# Reading a nanobody interface with the UPF0122 protein BN491_01321

The starting design is a nanobody that sits against a largely helical face of its target, the UPF0122 protein BN491_01321 from Eubacteriales. All structures and outcomes here are computed, and none has been checked by experiment.

Target: MQNKLELSLLIDYYGAFLTDNQCEMLKLNCEEDFSLAEIAEQKGISRQGVRDALQRGEKILLEMEEKLGLAARDRRLKVLIAELSAEVRRCTFNEAARERINTLLSQLTEITEGKDGI

Starting nanobody: QVQLVESGGGLVRPGGSLRLSCAASGSISGIVAMGWYRQAPGKQRELVARIVMGGRTTYADSVKGRFTISRDNAKNAVYLQMNSLKPEDTAVYYCNAVKFSGELEDYWGQGTQVTVSS

The two are predicted to dock like this:
């Protein structure tokens, strides 16, 4: 379950480097929770063929993340933005300053939630 | 085959600046990231900075705030602006490209010497 969740997140960053077949099978398995047997039946191929495509796609996603680290970078940014937001809430600002800071925090959040890959 | 040609190295005093350039040529389709590594005598090669096609950057802790990597997609070139140079920045700097063509491959330039000396 956690492994499938991590792979689903990596598809947002690196899905363009998968073949259409690999991407679709990974989404079915990781996002729709289809079994290998269910995917094999749907695609009209063997269970081993499904396993091989999933393993190849997974390898690509993991190697891309190991080399480029985009998901880890964004995860760290999201944590820092959350911590900054919490500190800002503890501070007293005049109304104009608070409005400006909240706008900046909103803009940072939007940037980190835009996962268009590389 | 990707060929990487570095330029811009040289001798500079502490506190000075240099700008390194790297142009990629050959089979450049599929390059997903470019960057700079450095190797000082007796040390292992280390990442200095990397930029992915989408513009996200990564820096070594030792150069954050002093070095800036940028990319010119039209020229398939990357640049490393090095400010506030220190003697410990002395090394051979290597351009790196990461290419995906079904699998990930690293390509390297021949290196350019940067010497920071009083």
């Amino acid at each position: 379950m956690q492994n499938k969740l991590e792979l689903s997140l990596l598809i947002d960053y690196y899905g363009a480097f998968l073949t259409d077949n690999q991407c679709e099978m990974l989404k079915l398995n990781c996002e729709e929770d289809f079994s290998l047997a269910e995917i094999a039946e749907q695609k009209g191929i063997s269970r081993q063929g499904v396993r091989d495509a999933l393993q190849r796609g997974e390898k690509i996603l993991l190697e891309m993340e190991e080399k480029l680290g985009l998901a880890a970078r964004d995860r760290r940014l999201k944590v820092l933005i959350a911590e900054l937001s919490a500190e800002v809430r503890r501070c007293t600002f005049n109304e104009a300053a608070r409005e400006r800071i909240n706008t900046l925090l909103s803009q940072l959040t939007e940037i980190t939630e835009g996962k268009d890959g590389i | 085959q990707v060929q990487l040609v570095e330029s811009g190295g040289g001798l500079v005093r502490p506190g000075g600046s240099l700008r390194l350039s790297c142009a990629a040529s050959g089979s450049i389709s599929g390059i997903v990231a470019m960057g700079w590594y450095r190797q000082a005598p007796g040390k292992q090669r280390e990442l200095v900075a990397r930029i992915v096609m989408g513009g996200r950057t990564t820096y070594a802790d030792s150069v954050k705030g002093r070095f800036t990597i940028s990319r010119d997609n039209a020229k398939n070139a990357v640049y490393l602006q090095m400010n506030s140079l220190k003697p410990e920045d002395t090394a051979v700097y290597y351009c790196n490209a990461v290419k995906f063509s079904g699998e990930l491959e690293d390509y390297w330039g021949q290196g350019t010497q940067v010497t920071v000396s009083s």

Numbering runs sequentially along each chain, without an antibody scheme. The binder's Val32, Val52, Phe100 and Leu104 cover a hydrophobic patch that includes the target's Phe17, Ile60, Met64, Leu68 and Leu70. Nearby, target Lys67 forms a salt bridge with binder Asp106, while its backbone accepts a hydrogen bond from binder Arg50. This design is our first lead.

## 1. Leu104Lys

Leu104, in the binder's CDR3 loop, rests on target Glu63, Met64 and Lys67. Is Leu104Lys enhancing, neutral or detrimental for predicted affinity?

Detrimental, and no reliable pose emerges. Lysine might reach Glu63, but it probably sacrifices hydrophobic packing and brings positive charge near Lys67.

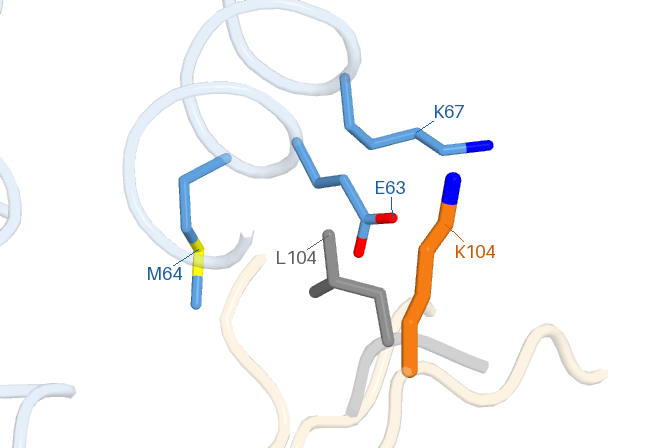
Leu104Lys is laid onto the lead's pose, with the old side chain gray, the new one orange, and target Glu63, Met64 and Lys67 blue. Each close-up shows one of several predicted models, with close polar atoms joined by dashes; the text goes by what most predictions agree on, which may be fewer bonds.

## 2. Gly102Ile

Gly102 in CDR3 only grazes target Ile60. If we swap in Gly102Ile, does the modelled hold change?

Yes, it loosens greatly, leaving the binder's placement uncertain. The loop may need glycine's flexibility or small size.

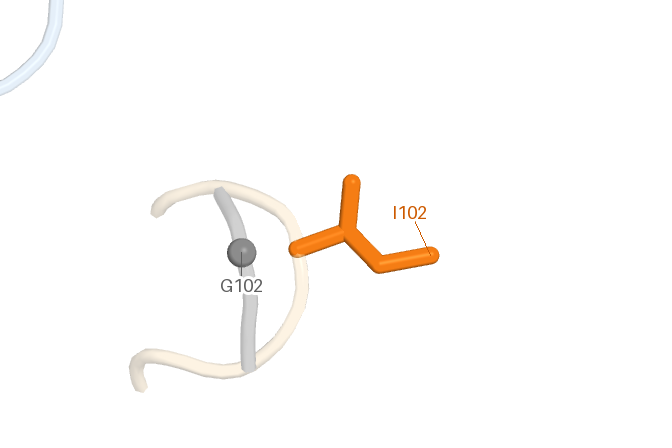
Gly102Ile is shown with no target residue near enough to draw.

## 3. Phe100Tyr

Phe100 in CDR3 lies against target Phe17, Ile60 and Met64. Where does Phe100Tyr stand relative to the current lead in predicted binding?

Behind it, with no dependable pose. The added hydroxyl may lengthen the side chain beyond what this site accommodates.

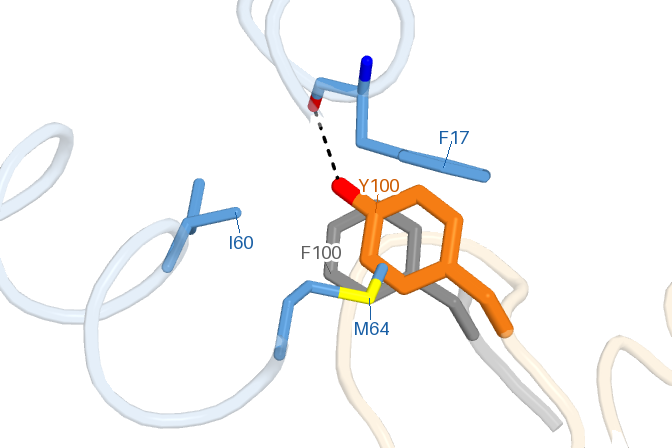
Phe100Tyr appears beside target Phe17, Ile60 and Met64.

## 4. Val32Thr and Arg50Ala

Val32 in CDR1 contacts target Phe17 and Ile118, and Arg50 in CDR2 bonds to the target's Lys67 backbone. True or false: Val32Thr with Arg50Ala weakens predicted binding?

True, and greatly. No clear pose forms. A more polar contact, a lost hydrogen bond or both could be responsible.

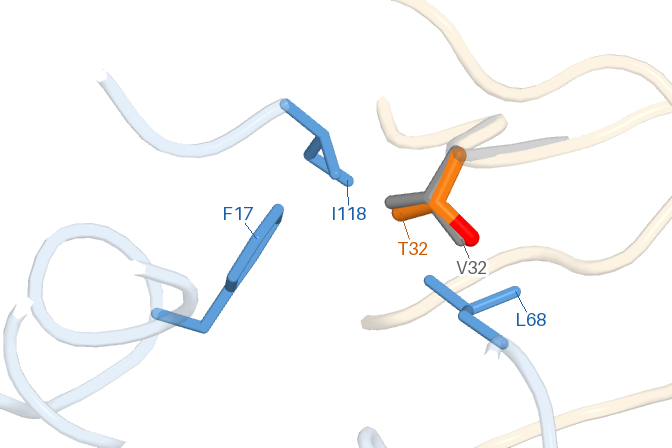
Val32Thr is laid onto the lead's pose near target Phe17, Leu68 and Ile118.

## 5. Thr57His and Phe100Tyr

Thr57 in CDR2 brushes target Arg73, while binder Phe100 meets the hydrophobic patch. Is Thr57His with Phe100Tyr expected to bind worse than the current lead?

Yes, far worse, with no settled placement. Tyrosine alone costs less, suggesting that histidine adds to the damage.

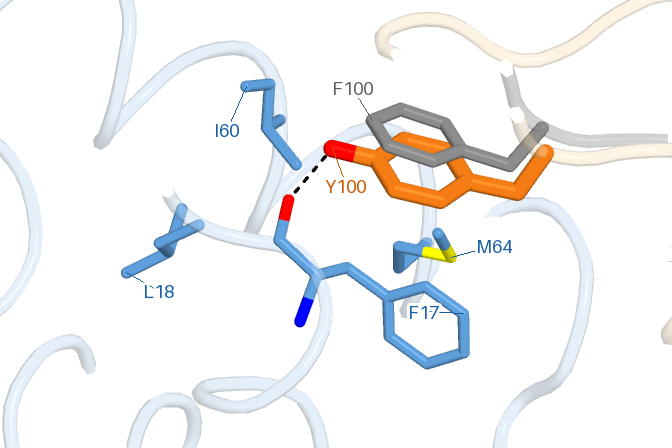
Phe100Tyr is shown with target Phe17, Leu18, Ile60 and Met64.

## 6. Asp106Tyr

Asp106 in CDR3 pairs with target Lys67. How would you classify the effect of Asp106Tyr on computed affinity?

Strongly detrimental, and the pose becomes uncertain. Neutral tyrosine cannot form the salt bridge, which probably helps anchor the loop.

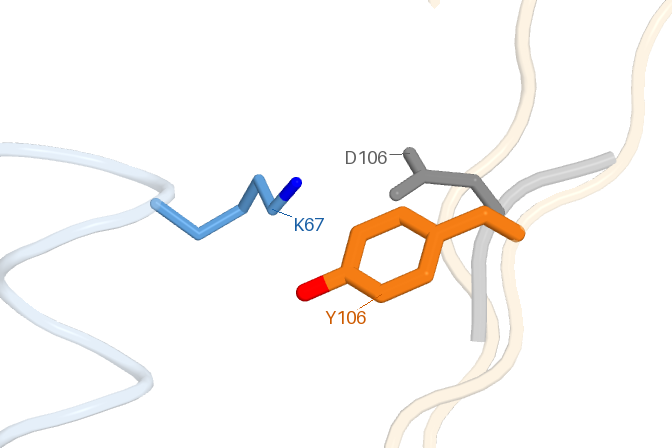
Asp106Tyr is laid onto the lead's pose beside target Lys67.

## 7. Ala33Lys and Asp106Lys

Ala33 in CDR1 lightly touches target Leu68, and binder Asp106 bridges to target Lys67. Do Ala33Lys and Asp106Lys alter the predicted grip?

Yes, it weakens sharply, with no convincing pose. Repulsion from Lys67 is plausible, though the two effects cannot be separated.

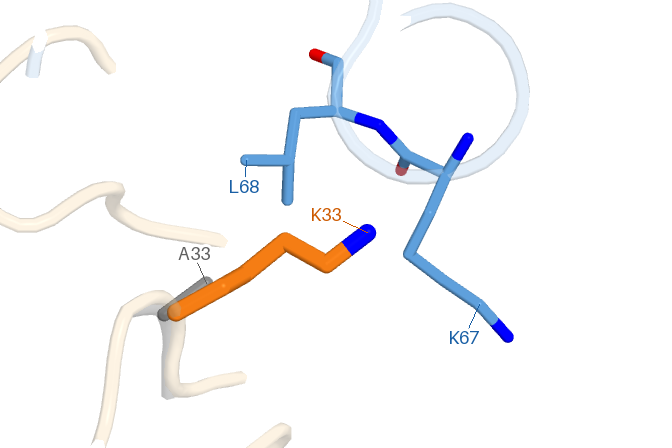
Ala33Lys is laid onto the lead's pose near target Lys67 and Leu68.

## 8. Ala33Ile

Binder Ala33 scarcely reaches target Leu68. Where does Ala33Ile place the design in predicted binding?

Far behind the current lead, still the starting design. The pose is unresolved, but a branched side chain may simply lack room.

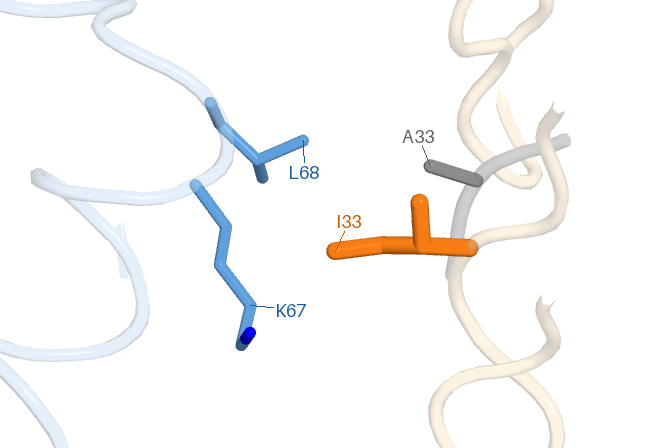
Ala33Ile appears with target Lys67 and Leu68.

## 9. Arg56Pro and Ser101Asp

Binder Arg56, in CDR2, leans on target Leu70 and the like-charged Arg73, and forms a salt bridge with target Asp74. Ser101 in CDR3 has no steady partner. True or false: Arg56Pro with Ser101Asp weakens predicted binding?

False, it strengthens it, and both carry forward. Pro56 keeps the packing, while Asp101 makes no lasting contact. Binder Arg50 gains packing against target Lys67, and binder Val52 loses target Leu70. Relieving repulsion may outweigh the lost bridge, although neither substitution is tested alone.

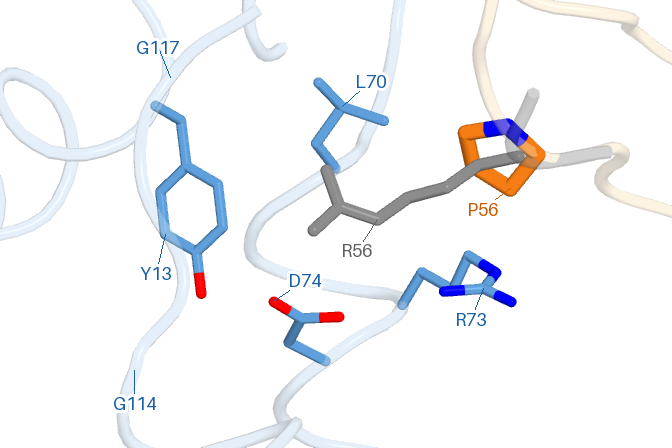
Arg56Pro is shown among target residues including Leu70, Arg73 and Asp74.

## 10. Val52Tyr and Val98Leu

Val52 in CDR2 contacts target Leu68, and Val98 in CDR3 contacts target Lys67. Is Val52Tyr with Val98Leu predicted to bind worse than the current lead?

Yes, much worse, and it cannot be placed reliably. Either larger side chain might crowd the interface.

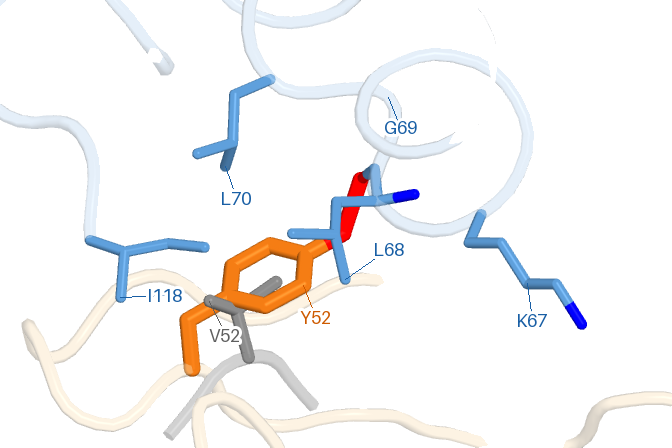
Val52Tyr appears near target Lys67, Leu68, Leu70 and Ile118.

## 11. Phe100Leu and Asp106Glu

Binder Phe100 touches target Phe17, Ile60 and Met64, while binder Asp106 pairs with target Lys67. Is Phe100Leu with Asp106Glu enhancing, neutral or detrimental for modelled affinity?

Severely detrimental, with no trustworthy pose. Both substitutions preserve general chemistry, so shape or reach probably matters at one or both positions.

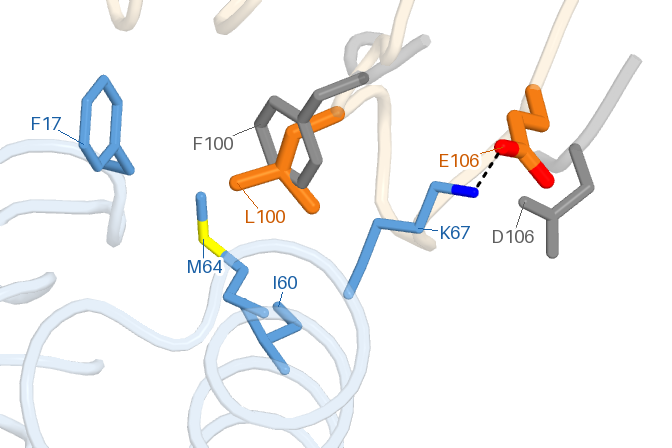
Phe100Leu and Asp106Glu are shown with target Phe17, Ile60, Met64 and Lys67.

## 12. Val98Phe

Binder Val98 rests against target Lys67. If we swap in Val98Phe, is the binder expected to hold on differently?

Yes, less well. The ring reaches target Met64 and Leu68 as well as Lys67, and binder Lys64 no longer sits near the like-charged target Arg76. These contacts do not explain the loss.

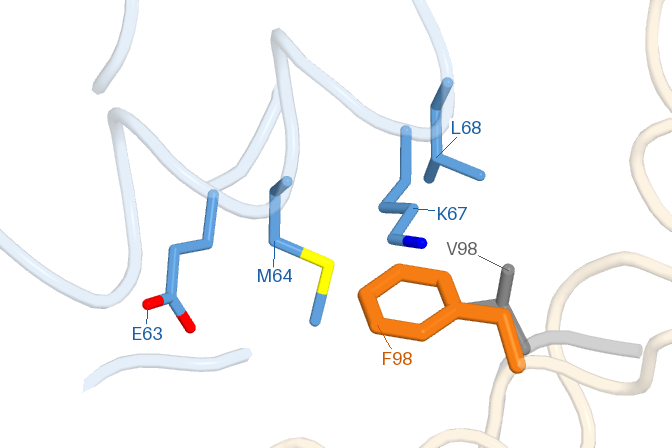
Val98Phe appears beside target Glu63, Met64, Lys67 and Leu68.

## 13. Met53Ile and Pro56Tyr

In CDR2, Met53 has no steady contact, and Pro56 lies on target Leu70 and Arg73. Where does Met53Ile with Pro56Tyr stand in predicted binding?

About level with the current lead, which stays. Ile53 skims target Phe17 and Leu68, and Tyr56 keeps proline's partners, so the interface seemingly changes little.

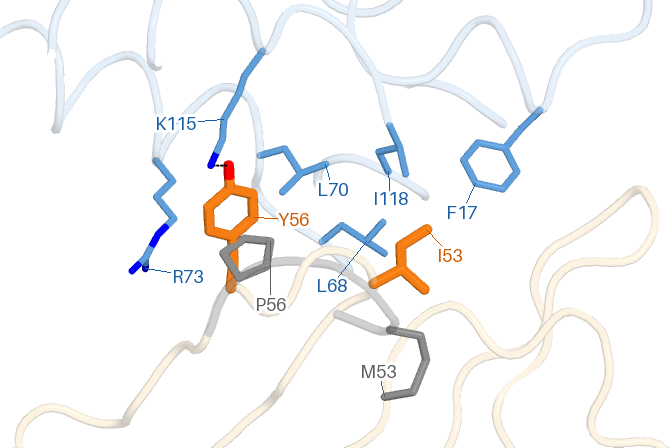
Pro56Tyr and Met53Ile are shown near target Phe17, Leu68, Leu70 and Arg73.

## 14. Leu104Tyr

Binder Leu104 now contacts target Glu63 and Met64. True or false: Leu104Tyr lowers computed affinity?

True, by a wide margin, and no firm pose remains. Together with the lysine variant, this suggests a site suited to a medium-sized hydrophobic residue.

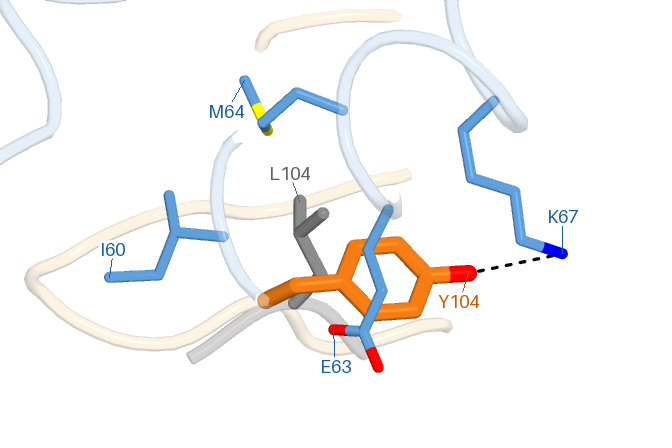
Leu104Tyr appears with target Ile60, Glu63, Met64 and Lys67.

## 15. Pro56Asp and Thr57Tyr

Binder Pro56 sits on target Leu70 and Arg73, and binder Thr57 just reaches that arginine. Is Pro56Asp with Thr57Tyr expected to bind worse than the current lead?

Yes, worse. Asp56 retains the packing and adds salt bridges to target Arg73 and Lys115, while Tyr57 only brushes Arg73. The contacts leave this decline unexplained.

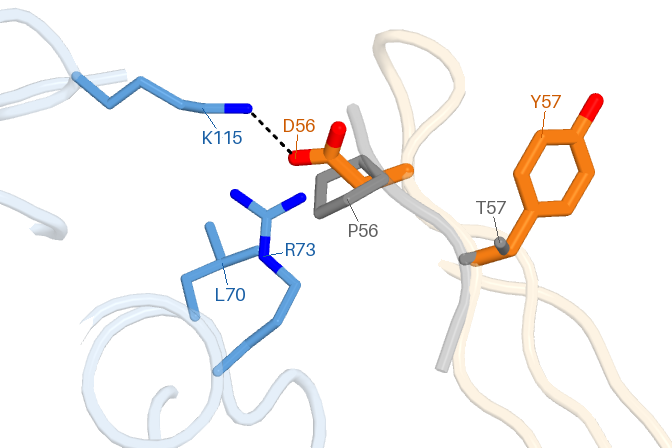
Pro56Asp and Thr57Tyr are shown with target Leu70, Arg73 and Lys115.

## 16. Phe100Asn

Binder Phe100 still nestles against target Phe17, Ile60 and Met64. Does Phe100Asn enhance predicted affinity, harm it or leave it alone?

It enhances it, and joins the current lead. The pose shifts, and Asn100 hydrogen-bonds to target Gln22 and the Phe17 backbone while still touching Ile60 and Met64. Binder Val52 and Met53 gain target Phe17, and Val52 regains target Leu70. Binder Lys64 also leaves target Arg76. A short amide probably fits polar partners that tyrosine's distant hydroxyl and nonpolar leucine cannot use.

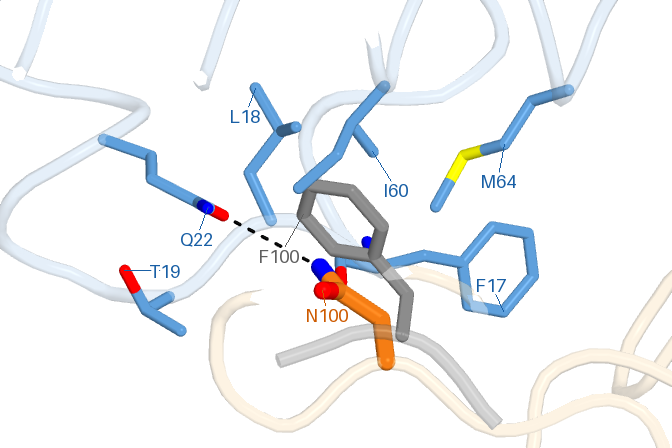
Phe100Asn is shown with the old binder laid onto the new pose, near target Phe17, Gln22, Ile60 and Met64.

## 17. Gly102Ile

The backbone of binder Gly102 now hydrogen-bonds to target Gln22. Does Gly102Ile change the modelled hold in this setting?

Yes, it again loosens greatly, with no secure pose. Isoleucine may distort the turn that presents this backbone.

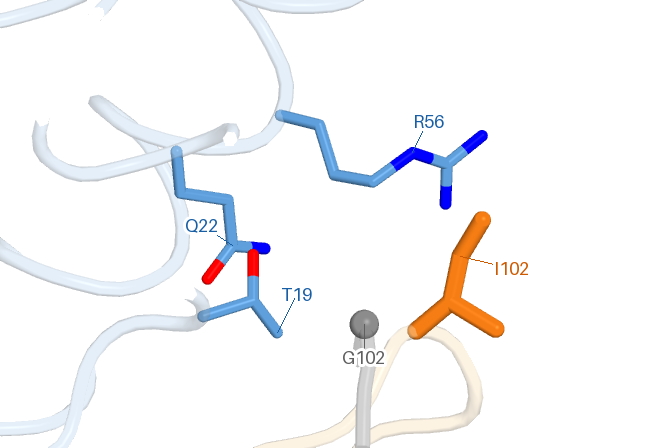
Gly102Ile is laid onto the lead's pose near target Thr19, Gln22 and Arg56.

## 18. Val98Phe and Glu105Tyr

In CDR3, Val98 touches target Lys67, and Glu105 has no steady partner. Where does Val98Phe with Glu105Tyr stand against the current lead in predicted binding?

Ahead, and both are kept. Phe98 lies on target Lys67 and Leu68, while Tyr105 makes no lasting contact. Binder Leu104 gains target Ile60, although binder Arg50 nears the like charge of Lys67. Since Val98Phe alone loses ground in the earlier setting, the gain could reflect Tyr105, the shifted pose or both.

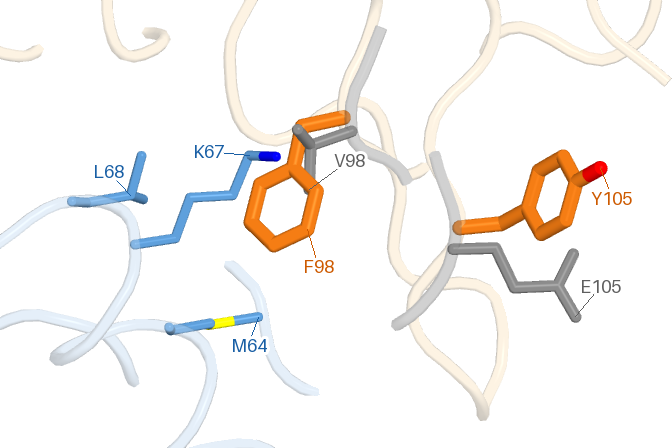
Val98Phe and Glu105Tyr appear with target Met64, Lys67 and Leu68.

## 19. Ala33Leu and Asp106Gly

Binder Ala33 still grazes target Leu68, and binder Asp106 still pairs with target Lys67. True or false: Ala33Leu with Asp106Gly weakens predicted binding?

True, severely, and the placement is uncertain. Crowding and a missing salt bridge are both plausible causes.

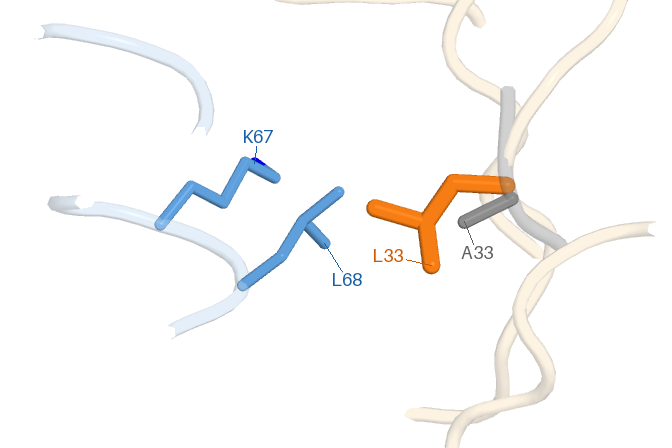
Ala33Leu is laid onto the lead's pose beside target Lys67 and Leu68.

## What the predictions favor

The best design is variant 18, carrying Arg56Pro, Val98Phe, Phe100Asn, Ser101Asp and Glu105Tyr. Its predicted binding is far better than that of the start, with moderate confidence in the modelled interface.

Final nanobody: QVQLVESGGGLVRPGGSLRLSCAASGSISGIVAMGWYRQAPGKQRELVARIVMGGPTTYADSVKGRFTISRDNAKNAVYLQMNSLKPEDTAVYYCNAFKNDGELYDYWGQGTQVTVSS

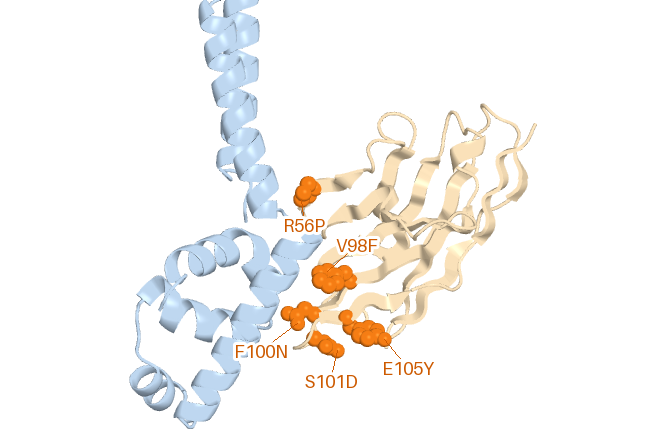
The final complex shows the target in pale blue and the binder in pale orange, with substituted side chains as orange spheres.

The predictions favor hydrophobic cover for target Phe17, Ile60, Met64, Leu68 and Leu70, supplied by binder Val32, Val52, Met53, Phe98 and Leu104, although the value of Phe98 depends on context. At binder position 56, uncharged packing against target Leu70 and Arg73 appears sufficient.

They also favor precisely placed polar groups. Binder Asn100 and the Gly102 backbone engage target Gln22, with Asn100 also bonding to the target's Phe17 backbone. Binder Asp106 and Arg50 hold target Lys67 by its charge and its backbone.

They disfavor bulk at binder positions 33 and 102, lysine or tyrosine at 104, tyrosine at 100, and loss of Asp106. A light contact need not mean spare room, and extra packing or salt bridges do not by themselves promise better predicted binding.